# An antibody Fv against a Brevibacterium MerR family regulator

The antibody covered a patch of a MerR family transcriptional regulator from Brevibacterium, made mainly of a helix, the loop after it and two short strands. This surface offered several arginines and stretches of exposed backbone.

Target: MHIYLADRRYFVKRTGGKLLEEFFAVVGASRGRTFSISVVAEMTGMGVQTLRQYESRGLVAPSRTNGGTRRYNRGDIARLRRVRELVDMGANLASIGIILDLQDENDSLRYELRRTQ

Starting design: VH: DVQLQESGPSLVKPSQTLSLTCSVTGDSYGFGQLSWIRKFPGNRLEYMGYVNIKGNTYYNPSLKSRISITRDTSKNQYYLDLNSVTTEDTATYYCANIDEGYWGQGTLVTVSA VL: DIVLTQSPATLSVTPGNSVSLSCRASQSVENELHWYQQKSHESPRLLIKFASTLVSGIPSRFSGSGSGTDFTLSINSVETEDFGMYFCQQDYSVPSTFGGGTKLEIK

All structures and outcomes came from computation, and none from experiment. Binder residues are marked HC (heavy chain) or LC (light chain), and unmarked residues belong to the target. Numbering runs sequentially along each chain and follows no antibody scheme.

## The helix face and neighboring strands

The first mutant combined HC N to Q at position 56, HC D to T at position 99 and LC D to E at position 91. HC N56 had no lasting contact, HC D99 salt-bridged R52 and touched S56, and LC D91 bridged R52 and R70. Following these swaps, the complex showed about the same predicted binding, and the starting design was kept. HC T99 lacked the R52 bridge and LC E91 the R70 bridge, while HC Q33 gained a backbone hydrogen bond to S56. Gains and losses may have cancelled.

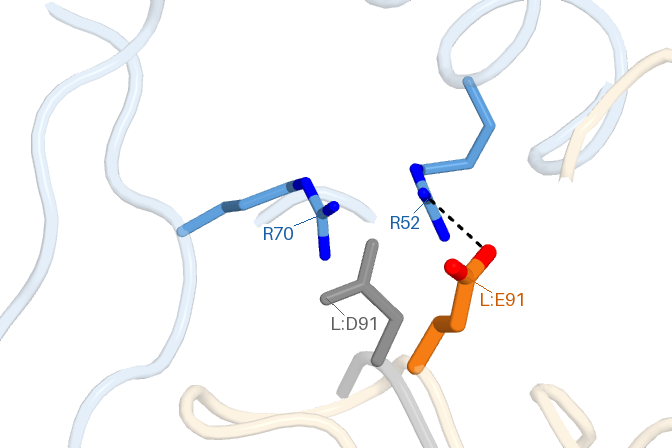
LC D to E at position 91 beside R52 and R70, with the old side chain gray, the new one orange and target residues blue. These views use one predicted model apiece and draw its polar contacts as dashes; the text follows the consensus of the predictions, so the two can differ.

Next came HC D to Q at position 27, LC T to R at position 53 and LC V to L at position 94. HC D27 lacked a regular partner, LC T53 grazed Q49, and LC V94 bonded backbone to backbone with G68. When these swaps were made, predicted binding went down. LC R53 hydrogen-bonded to Q49 and LC L94 reached R64, though LC E32 stopped packing against R52. The contacts did not clearly explain the decline.

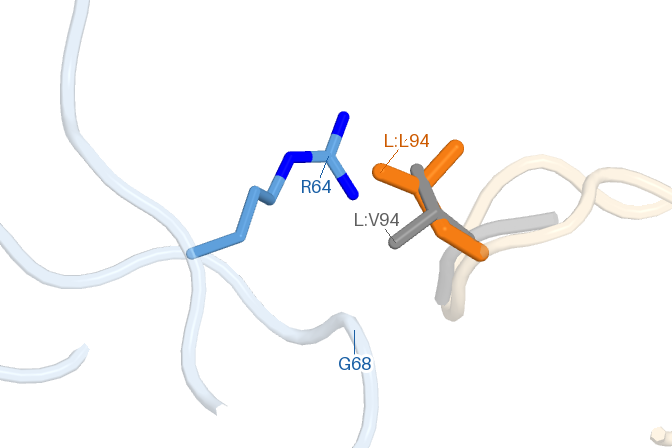
LC V to L at position 94, with R64 and G68.

HC D to E at position 99 and HC E to I at position 100 altered the salt-bridge partners of R52 and R57, respectively. This variant was predicted to bind less avidly than the best design so far. HC E99 kept its bridge, but HC I100 lost both the R57 bridge and a hydrogen bond to S56. A hydrocarbon side chain can supply neither, which probably explained the cost.

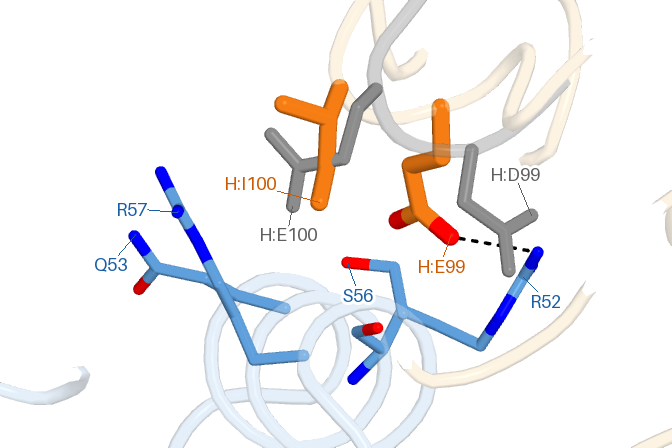
HC D to E at position 99 and E to I at position 100, with R52, Q53, S56 and R57.

## The first HC loop and the interface edges

HC Y to R at position 29 was paired with HC G to H at position 30. The tyrosine had hydrogen-bonded to D101 and the G97 backbone, while the glycine brushed R57. Computed against the best design so far, the outcome was negative for binding. HC H30 rested on R57, but HC R29 found no stable partner, suggesting that the tyrosine's contacts were missed.

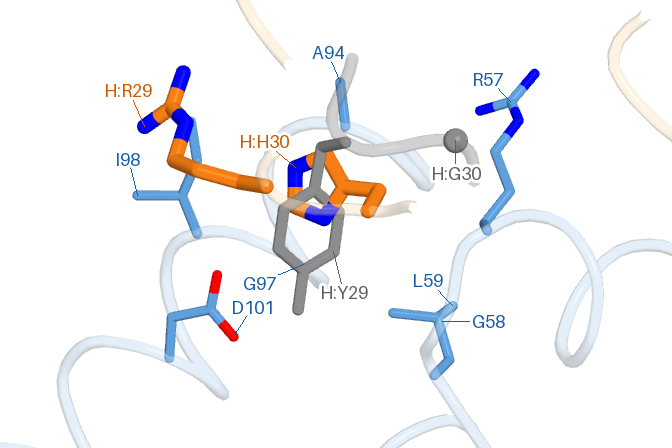
HC Y to R at position 29 and G to H at position 30, near R57, G97 and D101.

Another mutant carried HC G to E at position 30, beside R57, and LC Y to I at position 92, where the ring lay against T69. Per the model, these swaps probably lowered affinity sharply. The complex could not be placed reliably, so no contacts explained the loss and neither swap could be singled out.

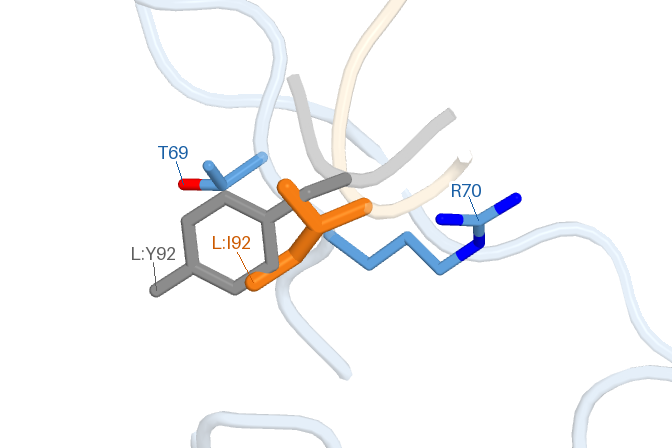
LC Y to I at position 92, with T69 and R70.

## Around R52, R70 and the target loop

HC N to H at position 52 came with HC D to T at position 99 and LC E to D at position 32. HC N52 had skimmed A61, HC D99 bridged R52, and LC E32 bridged R52 and R70. For this variant, the modelled interface bound better, and all three swaps were carried forward. HC H52 hydrogen-bonded to the backbone of E55 and V60 and lay against G58 and A61. LC D32 kept both bridges and HC T99 packed against R52 and S56, although HC K54 lost a bridge to D76. The fit of histidine's polar ring to the loop plausibly helped, but was not tested alone.

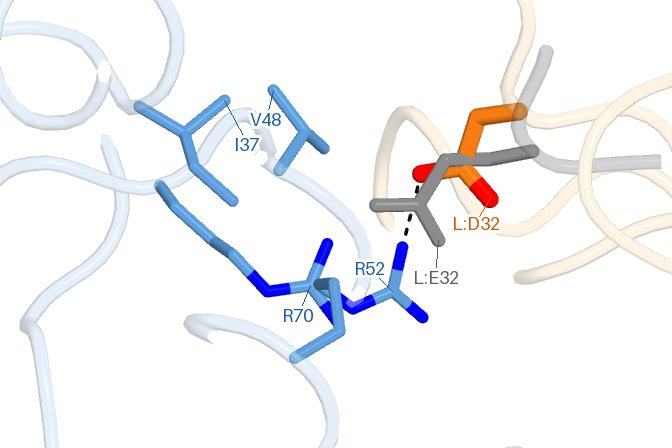
LC E to D at position 32, with I37, V48, R52 and R70.

On this new background, LC D to E at position 91 changed a partner of R52 and R70, and LC V to A at position 94 shortened a residue touching R64 and G68. Following these swaps, the complex showed impaired binding in the model. LC A94 kept its contacts, while LC E91 again lost the R70 salt bridge. The longer acid may have fitted less well, though it had also appeared in the neutral first mutant, so alanine or the changed background could have contributed.

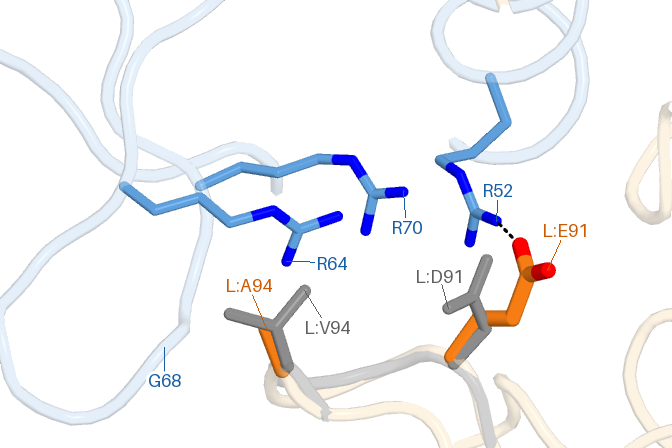
LC V to A at position 94 and D to E at position 91, with R52, R64, G68 and R70.

## Around S56, R57 and the flanking contacts

The next swaps were HC Y to R at position 29, HC E to D at position 100 and LC S to D at position 93. HC Y29 now touched A94 and I98, HC E100 held S56 and R57, and LC S93 lay against G68 and T69. With these swaps made, predicted binding went down steeply. No dependable bound arrangement emerged, leaving the cause unresolved.

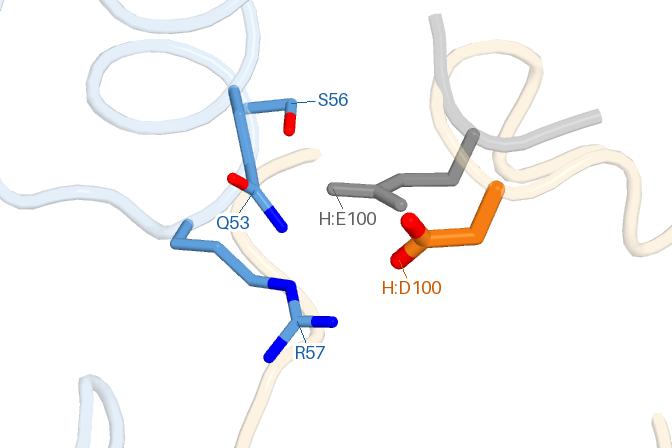
HC E to D at position 100, laid onto the earlier design's pose, with Q53, S56 and R57.

HC G to K at position 30 and HC Q to M at position 33 replaced residues that only skimmed the stretch from E55 to G58. The variant was expected to bind more avidly than the best design so far, and replaced it. HC K30 packed against R57, while HC M33 covered E55 and S56 and formed a backbone hydrogen bond with S56. Added packing from these long side chains probably outweighed any repulsion between lysine and arginine.

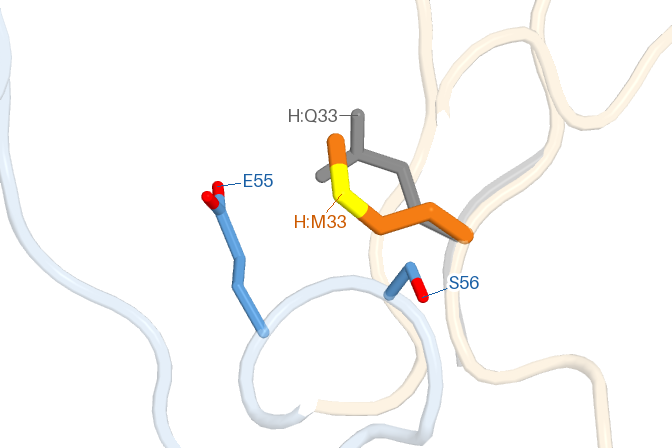
HC Q to M at position 33, with E55 and S56.

LC D to R at position 32 changed an acid bridging R52 and R70, and LC Y to F at position 92 removed the hydroxyl from the ring on T69. Computed against the best design so far, the outcome was strongly negative for binding. No trustworthy complex was obtained. Repulsion from placing an arginine beside two others was a likely cause, though the swaps were not separated.

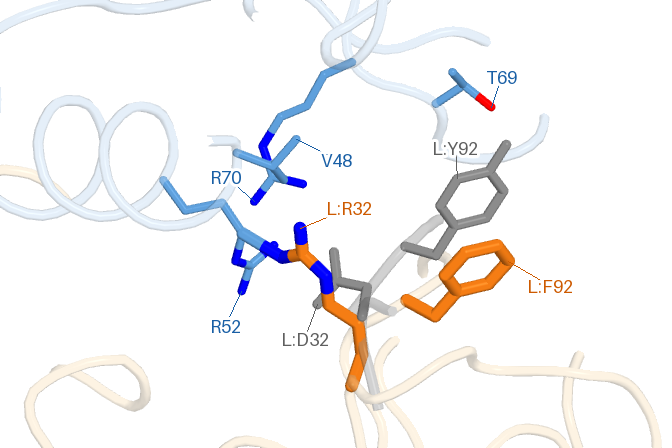
LC D to R at position 32 and Y to F at position 92, with V48, R52, T69 and R70.

HC F to V at position 31 and HC I to V at position 53 trimmed residues that grazed S56 and rested on G58, respectively. Per the model, the pair probably boosted affinity, and both swaps were kept. The valines made the same contacts as their predecessors, so the gain had no evident explanation.

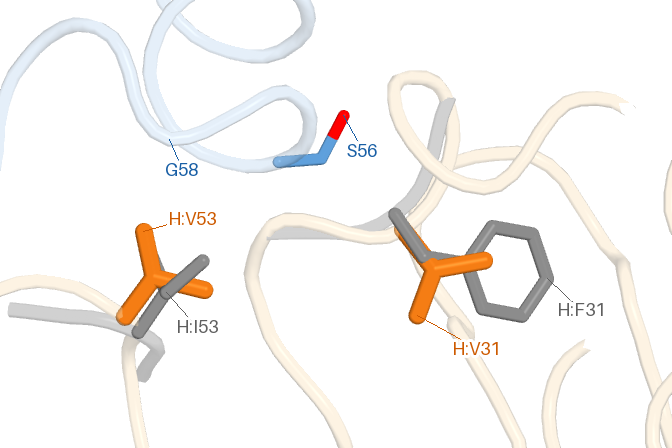
HC I to V at position 53 and F to V at position 31, with S56 and G58.

## Q49, the helix end and the strands

LC F to S at position 50 replaced a ring lying on Q49 and R52, while LC D to Y at position 91 replaced an acid bridging R52 and R70. For this variant, the modelled interface bound far worse. LC S50 hydrogen-bonded to Q49, LC Y91 merely packed against R52, and HC E100 lost its R57 bridge. Losing charge pairing and aromatic packing together probably accounted for the drop.

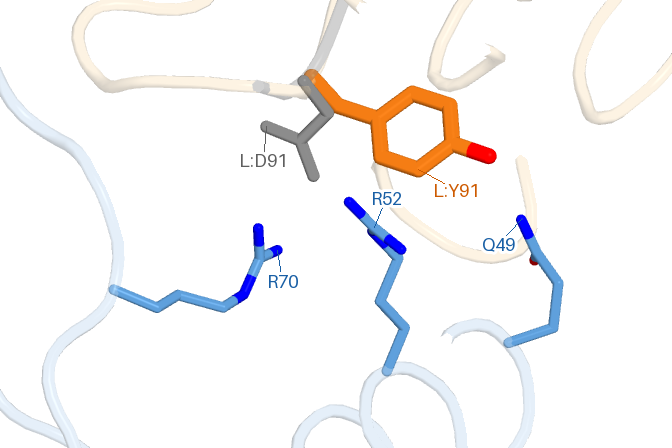
LC D to Y at position 91, with Q49, R52 and R70.

LC K to L at position 49, a framework site just reaching Q49, accompanied LC S to L at position 93, which touched G68 and T69. Following these swaps, the complex showed impaired predicted binding. LC L49 had no persistent contact, LC L93 kept the same partners, and the charge of HC K30 came close to R57. That repulsion may have contributed, but the contacts explained little.

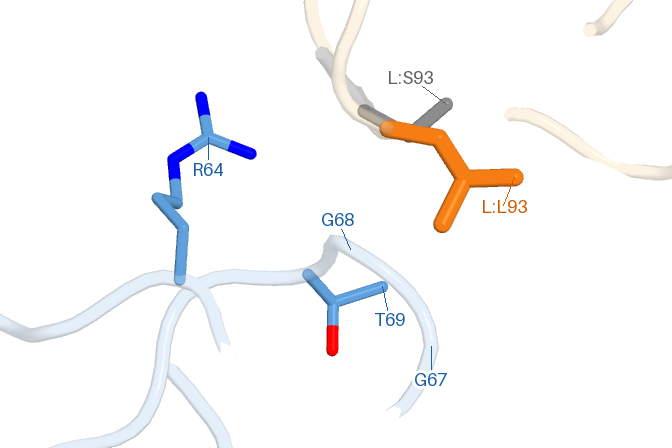
LC S to L at position 93, with R64, G67, G68 and T69.

A further mutant combined HC G to N at position 32, HC V to I at position 53 and LC T to G at position 53. The old residues had, respectively, bonded to the S56 backbone, touched G58 and hydrogen-bonded to Q49. When these swaps were made, computed binding fell greatly. HC N32 added contacts with R57, but HC M33, HC N97 and HC E100 all lost hydrogen bonds to S56, and LC G53 lost Q49. A side chain in glycine's place may have disturbed the network around S56.

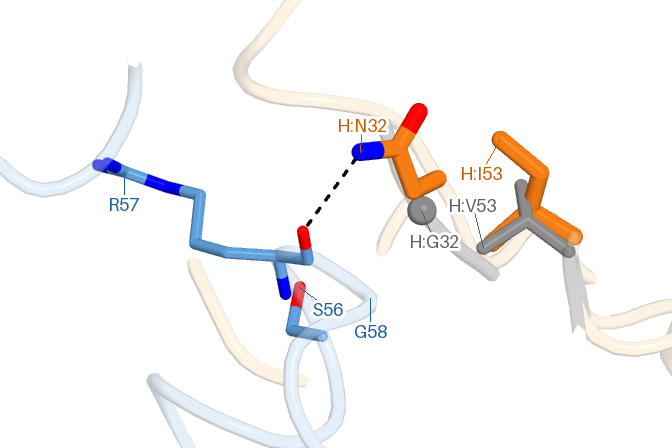
HC G to N at position 32 and V to I at position 53, with S56, R57 and G58.

HC Y to T at position 50 and LC Y to R at position 92 replaced tyrosines that brushed R64 and lay on T69, respectively. The variant was predicted to bind about as well as the best design so far, which was retained. HC T50 lost touch with the target, LC R92 still packed against T69, and HC Y58 gained contacts with P62 and R64. These may have offset packing lost at LC D91 and LC V94.

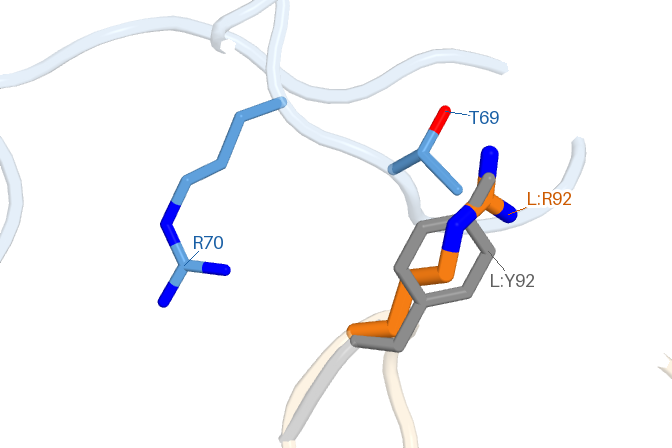
LC Y to R at position 92, with T69 and R70.

## The whole interface

The best design overall carried HC K30, HC V31, HC M33, HC H52, HC V53, HC T99 and LC D32. It was predicted to bind far better than the start, with a confidently modelled interface.

Final design: VH: DVQLQESGPSLVKPSQTLSLTCSVTGDSYKVGMLSWIRKFPGNRLEYMGYVHVKGNTYYNPSLKSRISITRDTSKNQYYLDLNSVTTEDTATYYCANITEGYWGQGTLVTVSA VL: DIVLTQSPATLSVTPGNSVSLSCRASQSVENDLHWYQQKSHESPRLLIKFASTLVSGIPSRFSGSGSGTDFTLSINSVETEDFGMYFCQQDYSVPSTFGGGTKLEIK

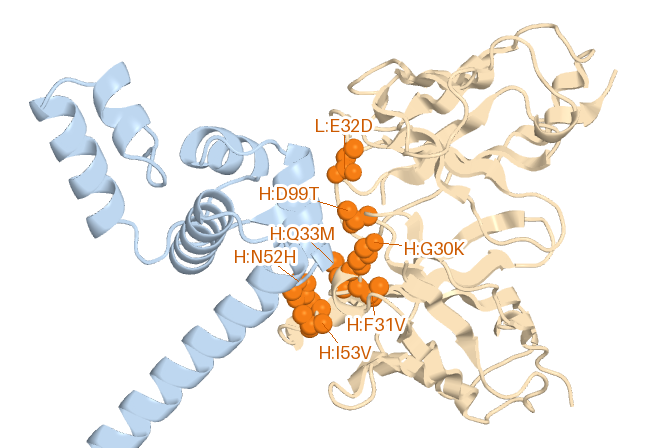
The final complex, with the target pale blue, the binder pale orange and side chains that differ from the start as orange spheres.

The predictions favored acids facing the target's arginines: aspartates at LC 32 and LC 91 for R52 and R70, and glutamate at HC 100 for R57. They also favored an intact hydrogen-bond network around S56, with glycine at HC 32. The preferred combinations included long side chains at HC 30 and HC 33, histidine at HC 52 against the loop backbone, and compact valines at HC 31 and HC 53. Aromatic rings remained at HC 29 and LC 50, whereas HC 99 could do without an acid and LC 92 without a ring.

The predictions disfavored mutants that removed or reversed the three key negative charges, enlarged HC 32, or replaced the rings at HC 29 and LC 50. Because the swaps always came in groups, each preference for a single position remained an inference.